The target was a Microbacterium protein containing a mycothiol-dependent maleylpyruvate isomerase metal-binding domain. Its site was a mostly helical surface, with hydrophobic side chains bordered by charged ones.

Target sequence, possibly one domain of the protein: MAARTDNVADPALAAELLLARRGQAYFSRVLGQLPNGDLGSESFVPGWTNARVVAHVALDARATAHAVEALRTRASEPVLVDAAERIRDIDFAATLPPEALRNLSAHAAVHLNVEWRDLPAEVWSEKIRVTGKPPILAADTVWRRCNEVWTRSVDLAGPSAIRDLPRDVLERLRALPEPPHWL

Starting nanobody: QVQLVESGGGLVQAGGSLRLSCAASRRTSGDAVFAWFRQAPGKEREFVAKIYWKSGTTTYGDSVKGRFTISRDNAEYLVYLQMDSLKPEDTAVYYCAALVLEDEGGGGRFYFYWGQGTQVTVSS

Folding the sequences together gives this model.
Amino acid sequence: MAARTDNVADPALAAELLLARRGQAYFSRVLGQLPNGDLGSESFVPGWTNARVVAHVALDARATAHAVEALRTRASEPVLVDAAERIRDIDFAATLPPEALRNLSAHAAVHLNVEWRDLPAEVWSEKIRVTGKPPILAADTVWRRCNEVWTRSVDLAGPSAIRDLPRDVLERLRALPEPPHWL
Amino acid sequence: QVQLVESGGGLVQAGGSLRLSCAASRRTSGDAVFAWFRQAPGKEREFVAKIYWKSGTTTYGDSVKGRFTISRDNAEYLVYLQMDSLKPEDTAVYYCAALVLEDEGGGGRFYFYWGQGTQVTVSS
């Protein structure tokens, strides 16, 4: 652990943070290798373009970052984006030109990463609402994000990318009640 | 916080024209993308047009290209949608939306804003 690292005492949570951050880095590399012209093409999520997959990942990070920030700052009225508003924002973001969509994704990921880094150790066990219902622990946002970034990386890169998933992530995804459709 | 308010909706006969306006409650410190979306009853939300505020670059949905024009008034901080050659299929609630980069003292954040919508009805 280097100076200016997370305020996390629990080794299991620290390991999950590493997996989520590796997943974000992997997603960013997959996205960076995707030609601009292919953002409008079908992804490996039936009915979604690659742009919609990227928008979904970006706005998931944004919603999570806002919720964690509201908890860290003790905001009296946290800003929550309900499901209908999130769908509208995804629809809008999916129409953005490649540069704008990539910038949105990068900004949201950085914001979430900073909010996790700065969250005090004693606050990780507190409840938050990312989408309003039901509440989860702040620590639970880490696996939720880990699931998102690793799953959506395969949704962009295709089933051949499954071999790049960390074993722990793959095992947890397989154990979900509704695993990703490509498992 | 930015509030978007649409105006200019109404009833018009097929082949007619209508101009929608979108007013923002304040200027933003950074660049913005303004867009129009529409939604007819029982249908999915459809992208209509967008404009990049600083560059003026515009993009249109296929169903309206050549008939609709998005534009901006920098002095009044308004966005317009000029709708010509209107068809009954253009009947919908039209929403103004913005994706805005706000300056927050060392780094911007992206914010989405949506208006309440204005009804456009095109009679045959």

All structures and binding changes described here were computed, not observed. Numbering runs sequentially along each chain, without an antibody scheme.

At the start, binder Val33, Ala35, Phe37, Ala97, Leu99, Phe112 and Trp114 surrounded target Phe92. CDR2 met target Thr95 and Pro97, while binder Arg45 and Arg109 formed salt bridges with target Asp91 and Glu69, respectively.

## Candidate 1

Gly107Arg/Phe110Ile changed two CDR3 residues. The glycine had no lasting contact, while the phenylalanine lay against target Asn103, Leu104 and His107, its backbone hydrogen-bonded to Arg62. The pair was predicted to strengthen binding greatly, and this became the incumbent, the design carried forward.

Binder Arg107 formed salt bridges with target Glu115 and Asp118 and touched His111 and Val114, though near Arg72 and Arg117. The isoleucine kept the backbone bond and met target Arg62, Leu104 and Ala108. Charge pairing plausibly helped, but neither mutation was tested alone.

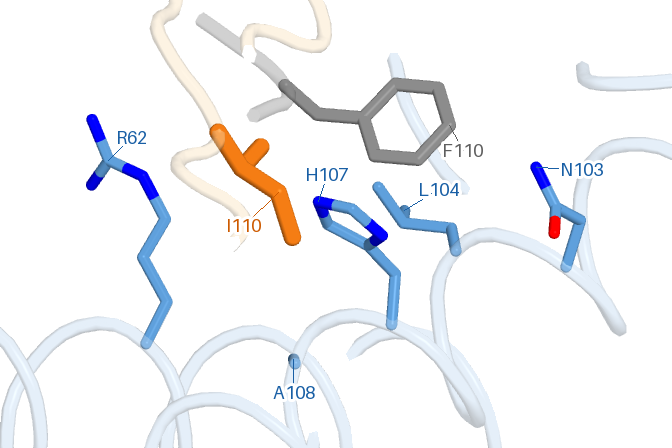
Phe110Ile beside target Arg62, Leu104 and His107, with the old side chain gray, the new orange and target residues blue. Each close-up shows one of several predicted models, with close polar atoms joined by dashes; a bond that most other predictions lack is treated as absent in the text.

## Candidate 2

Gly108Arg/Ile110Lys replaced a glycine whose backbone bonded to target His111 and the isoleucine against target Leu104. Severe impairment of predicted binding followed. No reliable pose emerged, but a lysine on that greasy patch or lost glycine flexibility could have been responsible.

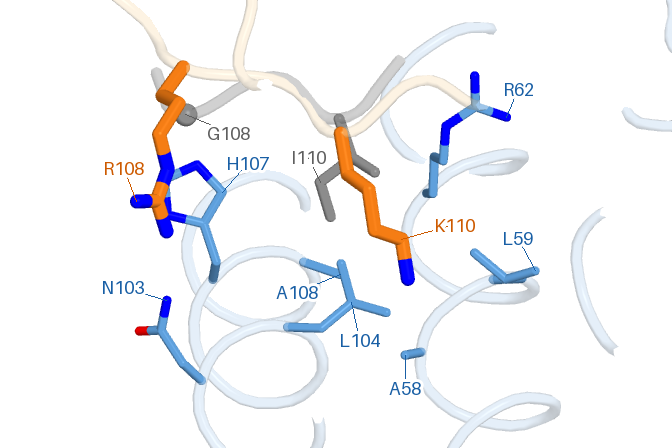
Gly108Arg/Ile110Lys overlaid on the incumbent's pose, near target Arg62, Leu104 and His107.

## Candidate 3

Ala97Gly/Arg107Leu removed a methyl group touching target Phe92 and the charge paired with target Glu115 and Asp118. Carrying both, the binder fell far below the incumbent in modelled binding. It could not be placed with confidence, and either loss might have mattered.

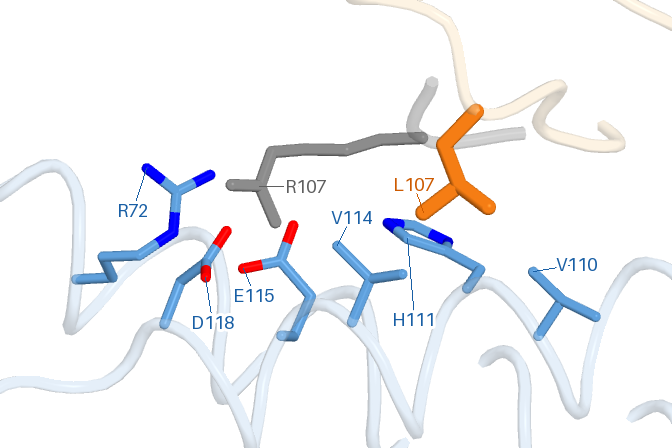
Arg107Leu overlaid on the incumbent's pose, near target Val114, Glu115 and Asp118.

## Candidate 4

Tyr52Arg/Arg107Glu replaced the CDR2 ring resting on target Pro97 and reversed the charge facing target Glu115 and Asp118. The combination was predicted to weaken binding sharply. The pose was uncertain; repulsion between acids seemed likely, with the new arginine's share unknown.

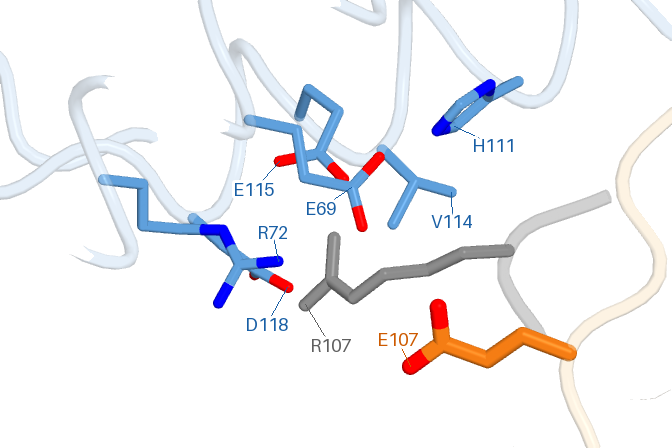
Arg107Glu overlaid on the incumbent's pose, near target Glu69, Glu115 and Asp118.

## Candidate 5

Arg107Asp alone put a short acid in place of that salt-bridging arginine. The computed result was a large loss of binding. No convincing complex formed, probably because attraction to the target's carboxylates had become repulsion.

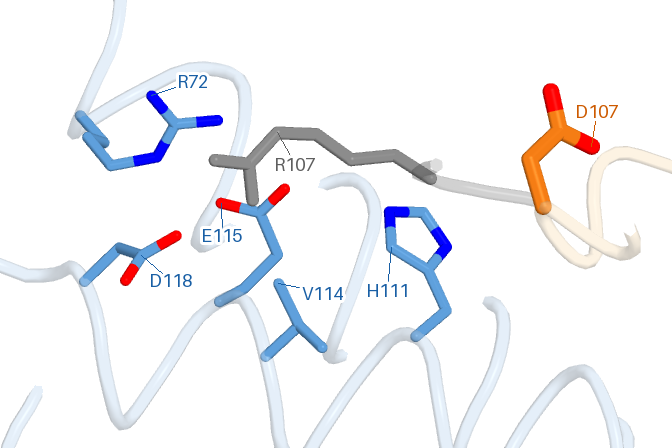
Arg107Asp with target Arg72, Glu115 and Asp118.

## Candidate 6

Arg107Glu, now on its own, replaced the same salt-bridge partner with a longer acid. Relative to the incumbent, this binder was expected to bind far worse. Again there was no dependable pose. The extra methylene rescued nothing, which pointed to charge more than reach.

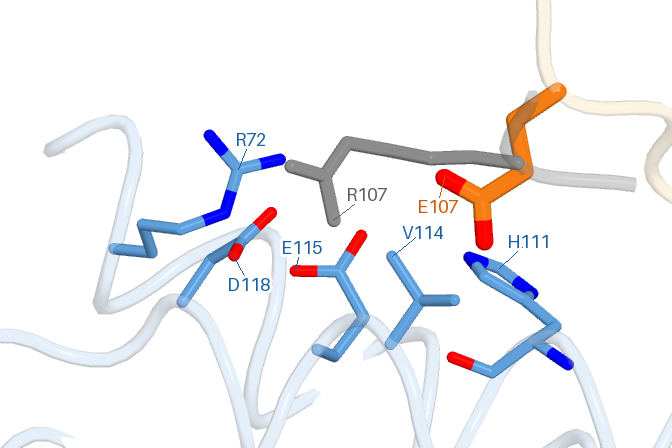
Arg107Glu overlaid on the incumbent's pose, near target His111, Glu115 and Asp118.

## Candidate 7

Leu99His/Arg107Gln neutralized that arginine and replaced a leucine touching target Phe92, Leu96 and Leu104. Together they were predicted to weaken binding greatly. The geometry was unresolved, but a polar imidazole probably suited that hydrophobic cluster poorly, and glutamine could not form salt bridges.

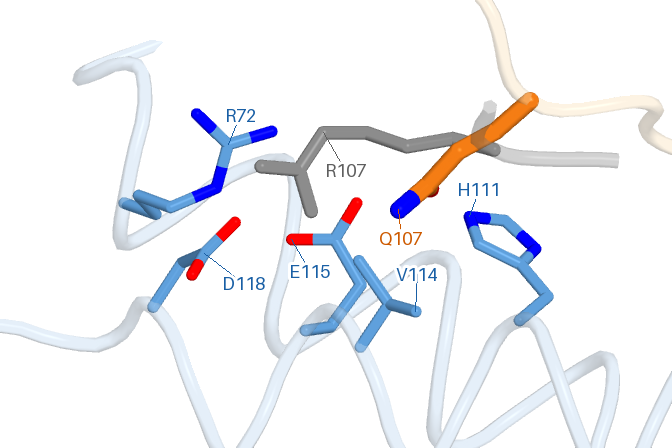
Arg107Gln overlaid on the incumbent's pose, near target His111, Glu115 and Asp118.

## Candidate 8

Ala98Pro changed a residue at the base of CDR3 that only grazed target Phe92. A steep fall in predicted binding followed, with no trustworthy pose. So slight a contact hardly explained it. More likely, proline's restricted backbone and missing amide hydrogen disturbed the strand leading into the loop.

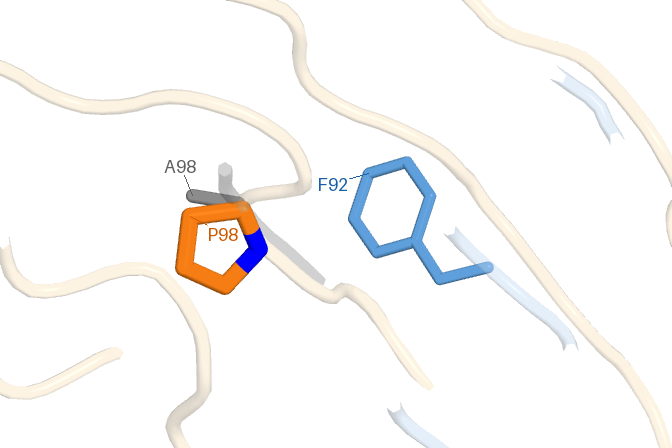
Ala98Pro overlaid on the incumbent's pose, beside target Phe92.

## Candidate 9

Tyr52Val/Tyr111Asn removed two rings, one resting on target Pro97 and one brushing target Arg62. With these mutations the binder improved in modelled binding and became the incumbent.

The valine still met target Pro97, and the asparagine remained marginal. Binder Lys50 settled against target Thr95, Leu96 and Pro97, although binder Phe37 lost target Thr95 and binder Arg45 lost its salt bridge. The smaller valine may have made room for the lysine, but the two mutations were not separated.

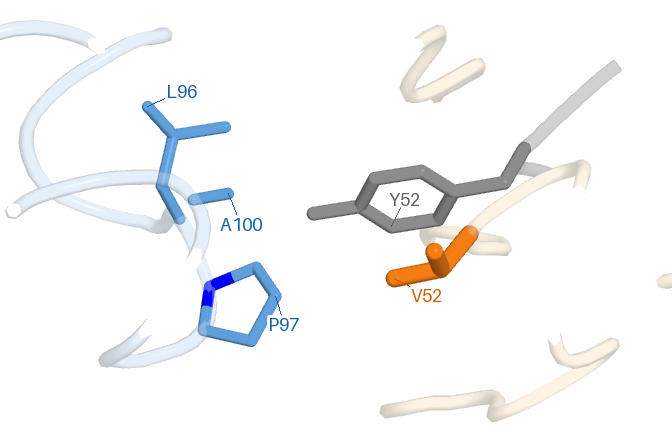
Tyr52Val with target Leu96, Pro97 and Ala100.

## Candidate 10

Asp31Ser/Ala97Ser altered a CDR1 residue with no persistent contact and the alanine against target Phe92. Binding was predicted to stay about the same, so the incumbent remained.

Binder Ser97 kept that contact, apparently being small enough to fit. Binder Lys50 traded its bond to the backbone of target Thr95 for bonds to that residue's side chain and the Phe92 backbone.

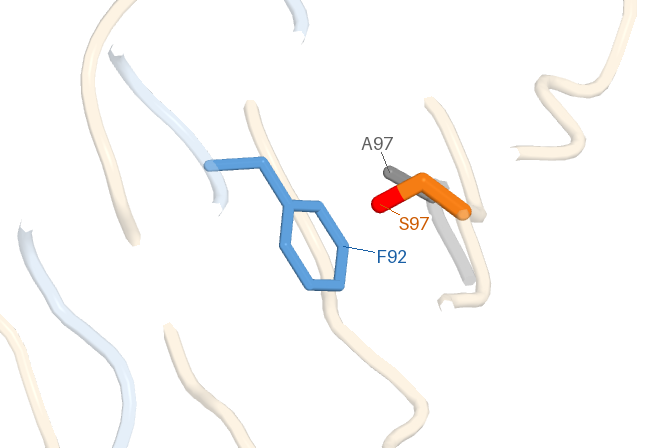
Ala97Ser beside target Phe92.

## Candidate 11

Ile110Leu/Phe112Leu replaced the isoleucine, by then touching target Arg62, Leu104, His107 and Ala108, and a ring spanning target Leu59, Arg62, Asp89 and Phe92. The consequence was a heavy loss of computed binding.

Neither leucine packed against target Arg62, though the backbone bond survived, and binder Leu112 fell short of target Leu59. Binder Leu101 also lost target Asn103 and Leu104. Thinner packing across these helices was the likely cause.

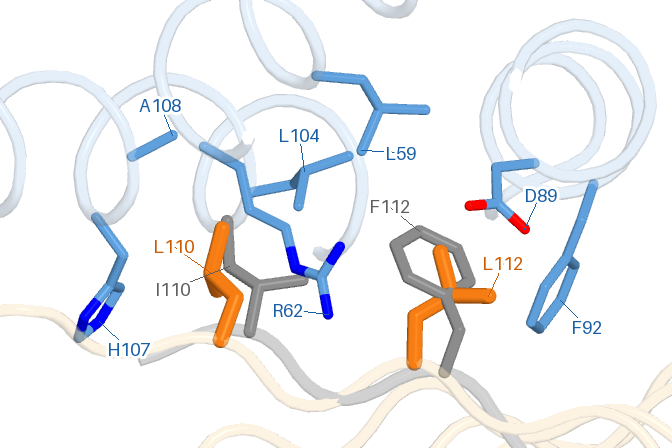
Ile110Leu/Phe112Leu with target Leu59, Arg62, Phe92 and Leu104.

## Candidate 12

Ile110Phe/Phe112Met changed the same two residues flanking target Arg62. This binder roughly matched the incumbent in predicted binding and was not kept.

The methionine reached target Leu59, Asp89 and Phe92, while the new ring covered Leu59 and Arg62 as well as Leu104 and Ala108. Between them they seemed to preserve the coverage that the leucines had lost.

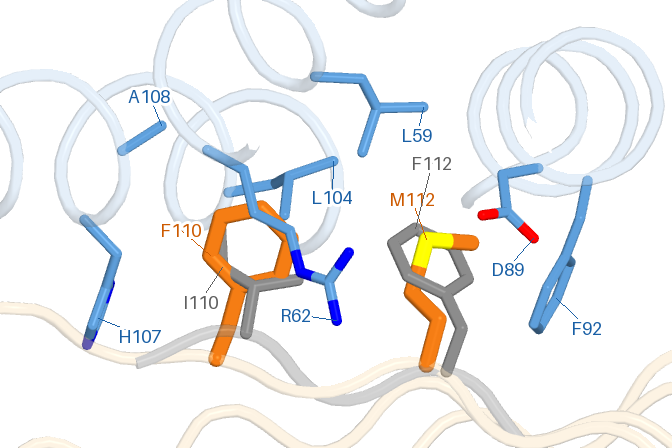
Ile110Phe/Phe112Met with target Leu59, Arg62, Phe92 and Leu104.

## Candidate 13

Arg109Tyr replaced the CDR3 arginine paired with target Glu69. It was predicted to leave binding essentially unchanged, and the incumbent stood.

The tyrosine hydrogen-bonded to target Glu69, leaned on His111 and bonded to His107 through its own backbone. These contacts may have offset the missing salt bridge.

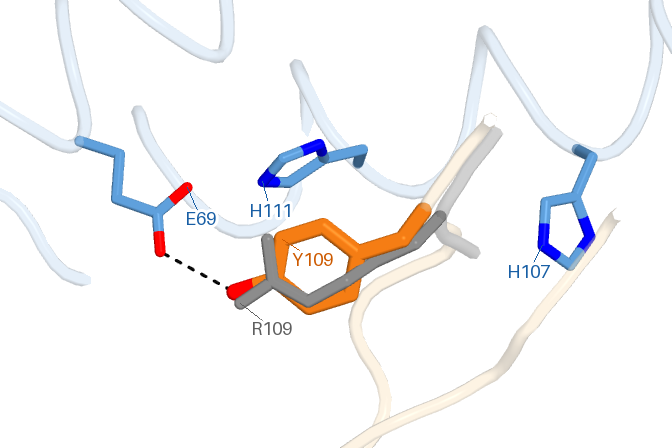
Arg109Tyr with target Glu69, His107 and His111.

## Candidate 14

Ile110Leu/Phe112His again exchanged the residues lying on target Leu104 and Phe92, respectively. What followed was a major drop in modelled binding, without a credible pose. Histidine was perhaps too polar to replace phenylalanine, although binder Leu110, shared with candidate 11, could also have contributed.

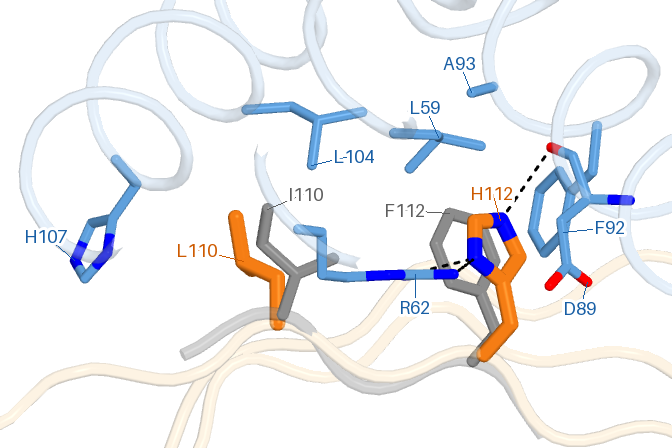
Ile110Leu/Phe112His with target Leu59, Arg62, Asp89 and Phe92.

## Candidate 15

Ile110Tyr alone replaced the branched side chain against target Arg62, Leu104, His107 and Ala108. Carrying it, the binder surpassed the incumbent in predicted binding and took its place.

The tyrosine retained the backbone bond to target Arg62 and lay along Asn103, Leu104 and His107, as the original phenylalanine had. Binder Phe37 regained target Thr95, binder Arg45 recovered its salt bridge, and binder Val33 reached target Pro97, while binder Lys50 and Leu101 lost some packing. The ring may therefore have helped by reseating the wider interface.

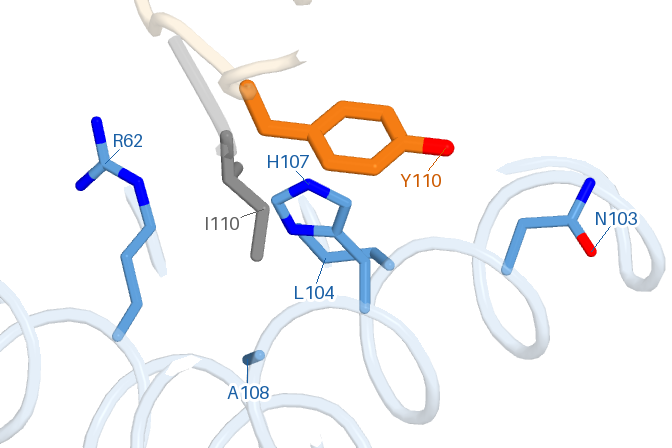
Ile110Tyr with target Arg62, Asn103, Leu104 and His107.

## Candidate 16

Ala97Arg/Ala98Trp enlarged two alanines, the first against target Phe92 and the second scarcely reaching it. The pair was predicted to weaken binding drastically. No pose was well defined; the added bulk probably crowded the space that received the target's ring.

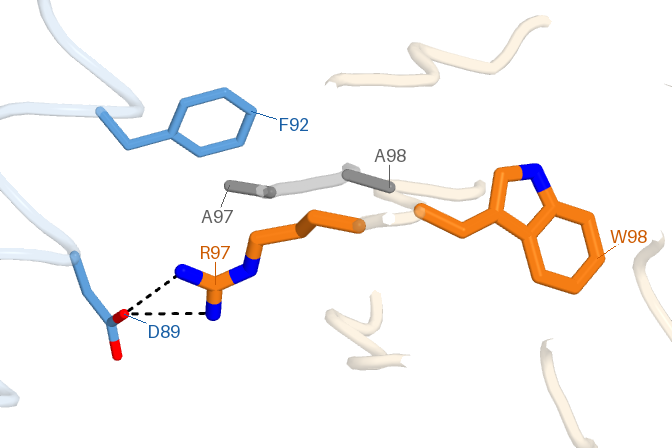
Ala97Arg/Ala98Trp with target Asp89 and Phe92.

## Candidate 17

Val52Thr/Arg107Tyr replaced the valine on target Pro97 and an arginine that had by now shifted to pair with target Glu69, near Arg72. There was little net effect on computed binding, and the incumbent stayed.

The threonine only skimmed target Pro97, and the tyrosine found no stable partner. The arginine's salt bridge thus appeared dispensable in this background, perhaps because the neighbouring positive charge had offset its value.

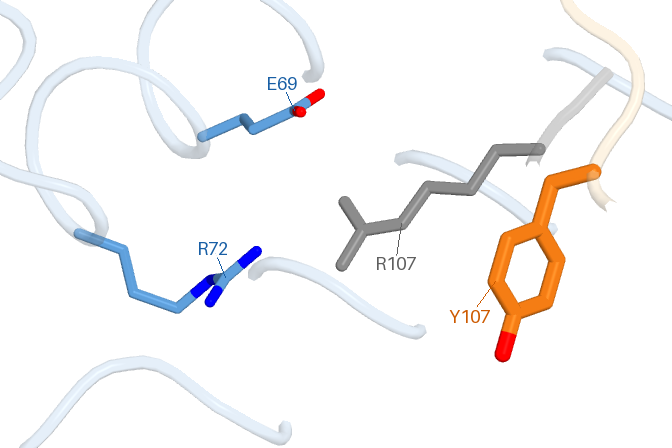
Arg107Tyr with target Glu69 and Arg72.

## The resulting design

The best design was candidate 15, which carried Tyr52Val/Gly107Arg/Phe110Tyr/Tyr111Asn relative to the start. It was predicted to bind far better than the starting nanobody, with a confidently modelled interface.

Final sequence: QVQLVESGGGLVQAGGSLRLSCAASRRTSGDAVFAWFRQAPGKEREFVAKIVWKSGTTTYGDSVKGRFTISRDNAEYLVYLQMDSLKPEDTAVYYCAALVLEDEGGRGRYNFYWGQGTQVTVSS

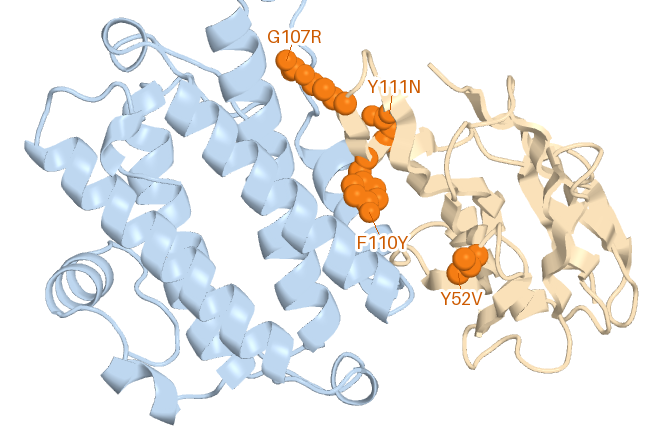
The final complex, with the target pale blue, the binder pale orange and side chains that differ from the start as orange spheres.

The predictions favored a hydrophobic cradle for target Phe92, built from binder Val33, Ala35, Phe37, Ala97, Leu99, Phe112 and Trp114. Binder position 97 suited a small side chain, alanine or serine. At binder 110, tyrosine beat isoleucine against target Leu104 and His107. Binder 112 suited a nonpolar residue long enough to reach target Leu59, either phenylalanine or, alongside binder Phe110, methionine.

Around that core, the favored design placed valine on target Pro97, bonded binder Lys50 to the backbone of target Thr95, and offered arginines to target Asp91 and Glu69. Tyrosine was tolerated at binder 109 and, together with Val52Thr, at 107.

The clearest things to avoid in the binder were an acid at 107 and proline at 98, each tested alone. On the less direct evidence of paired mutations, the predictions also disfavored bulk at 97 and 98, positive charges at 108 and 110, histidine at 99 or 112, and leucines at both 110 and 112.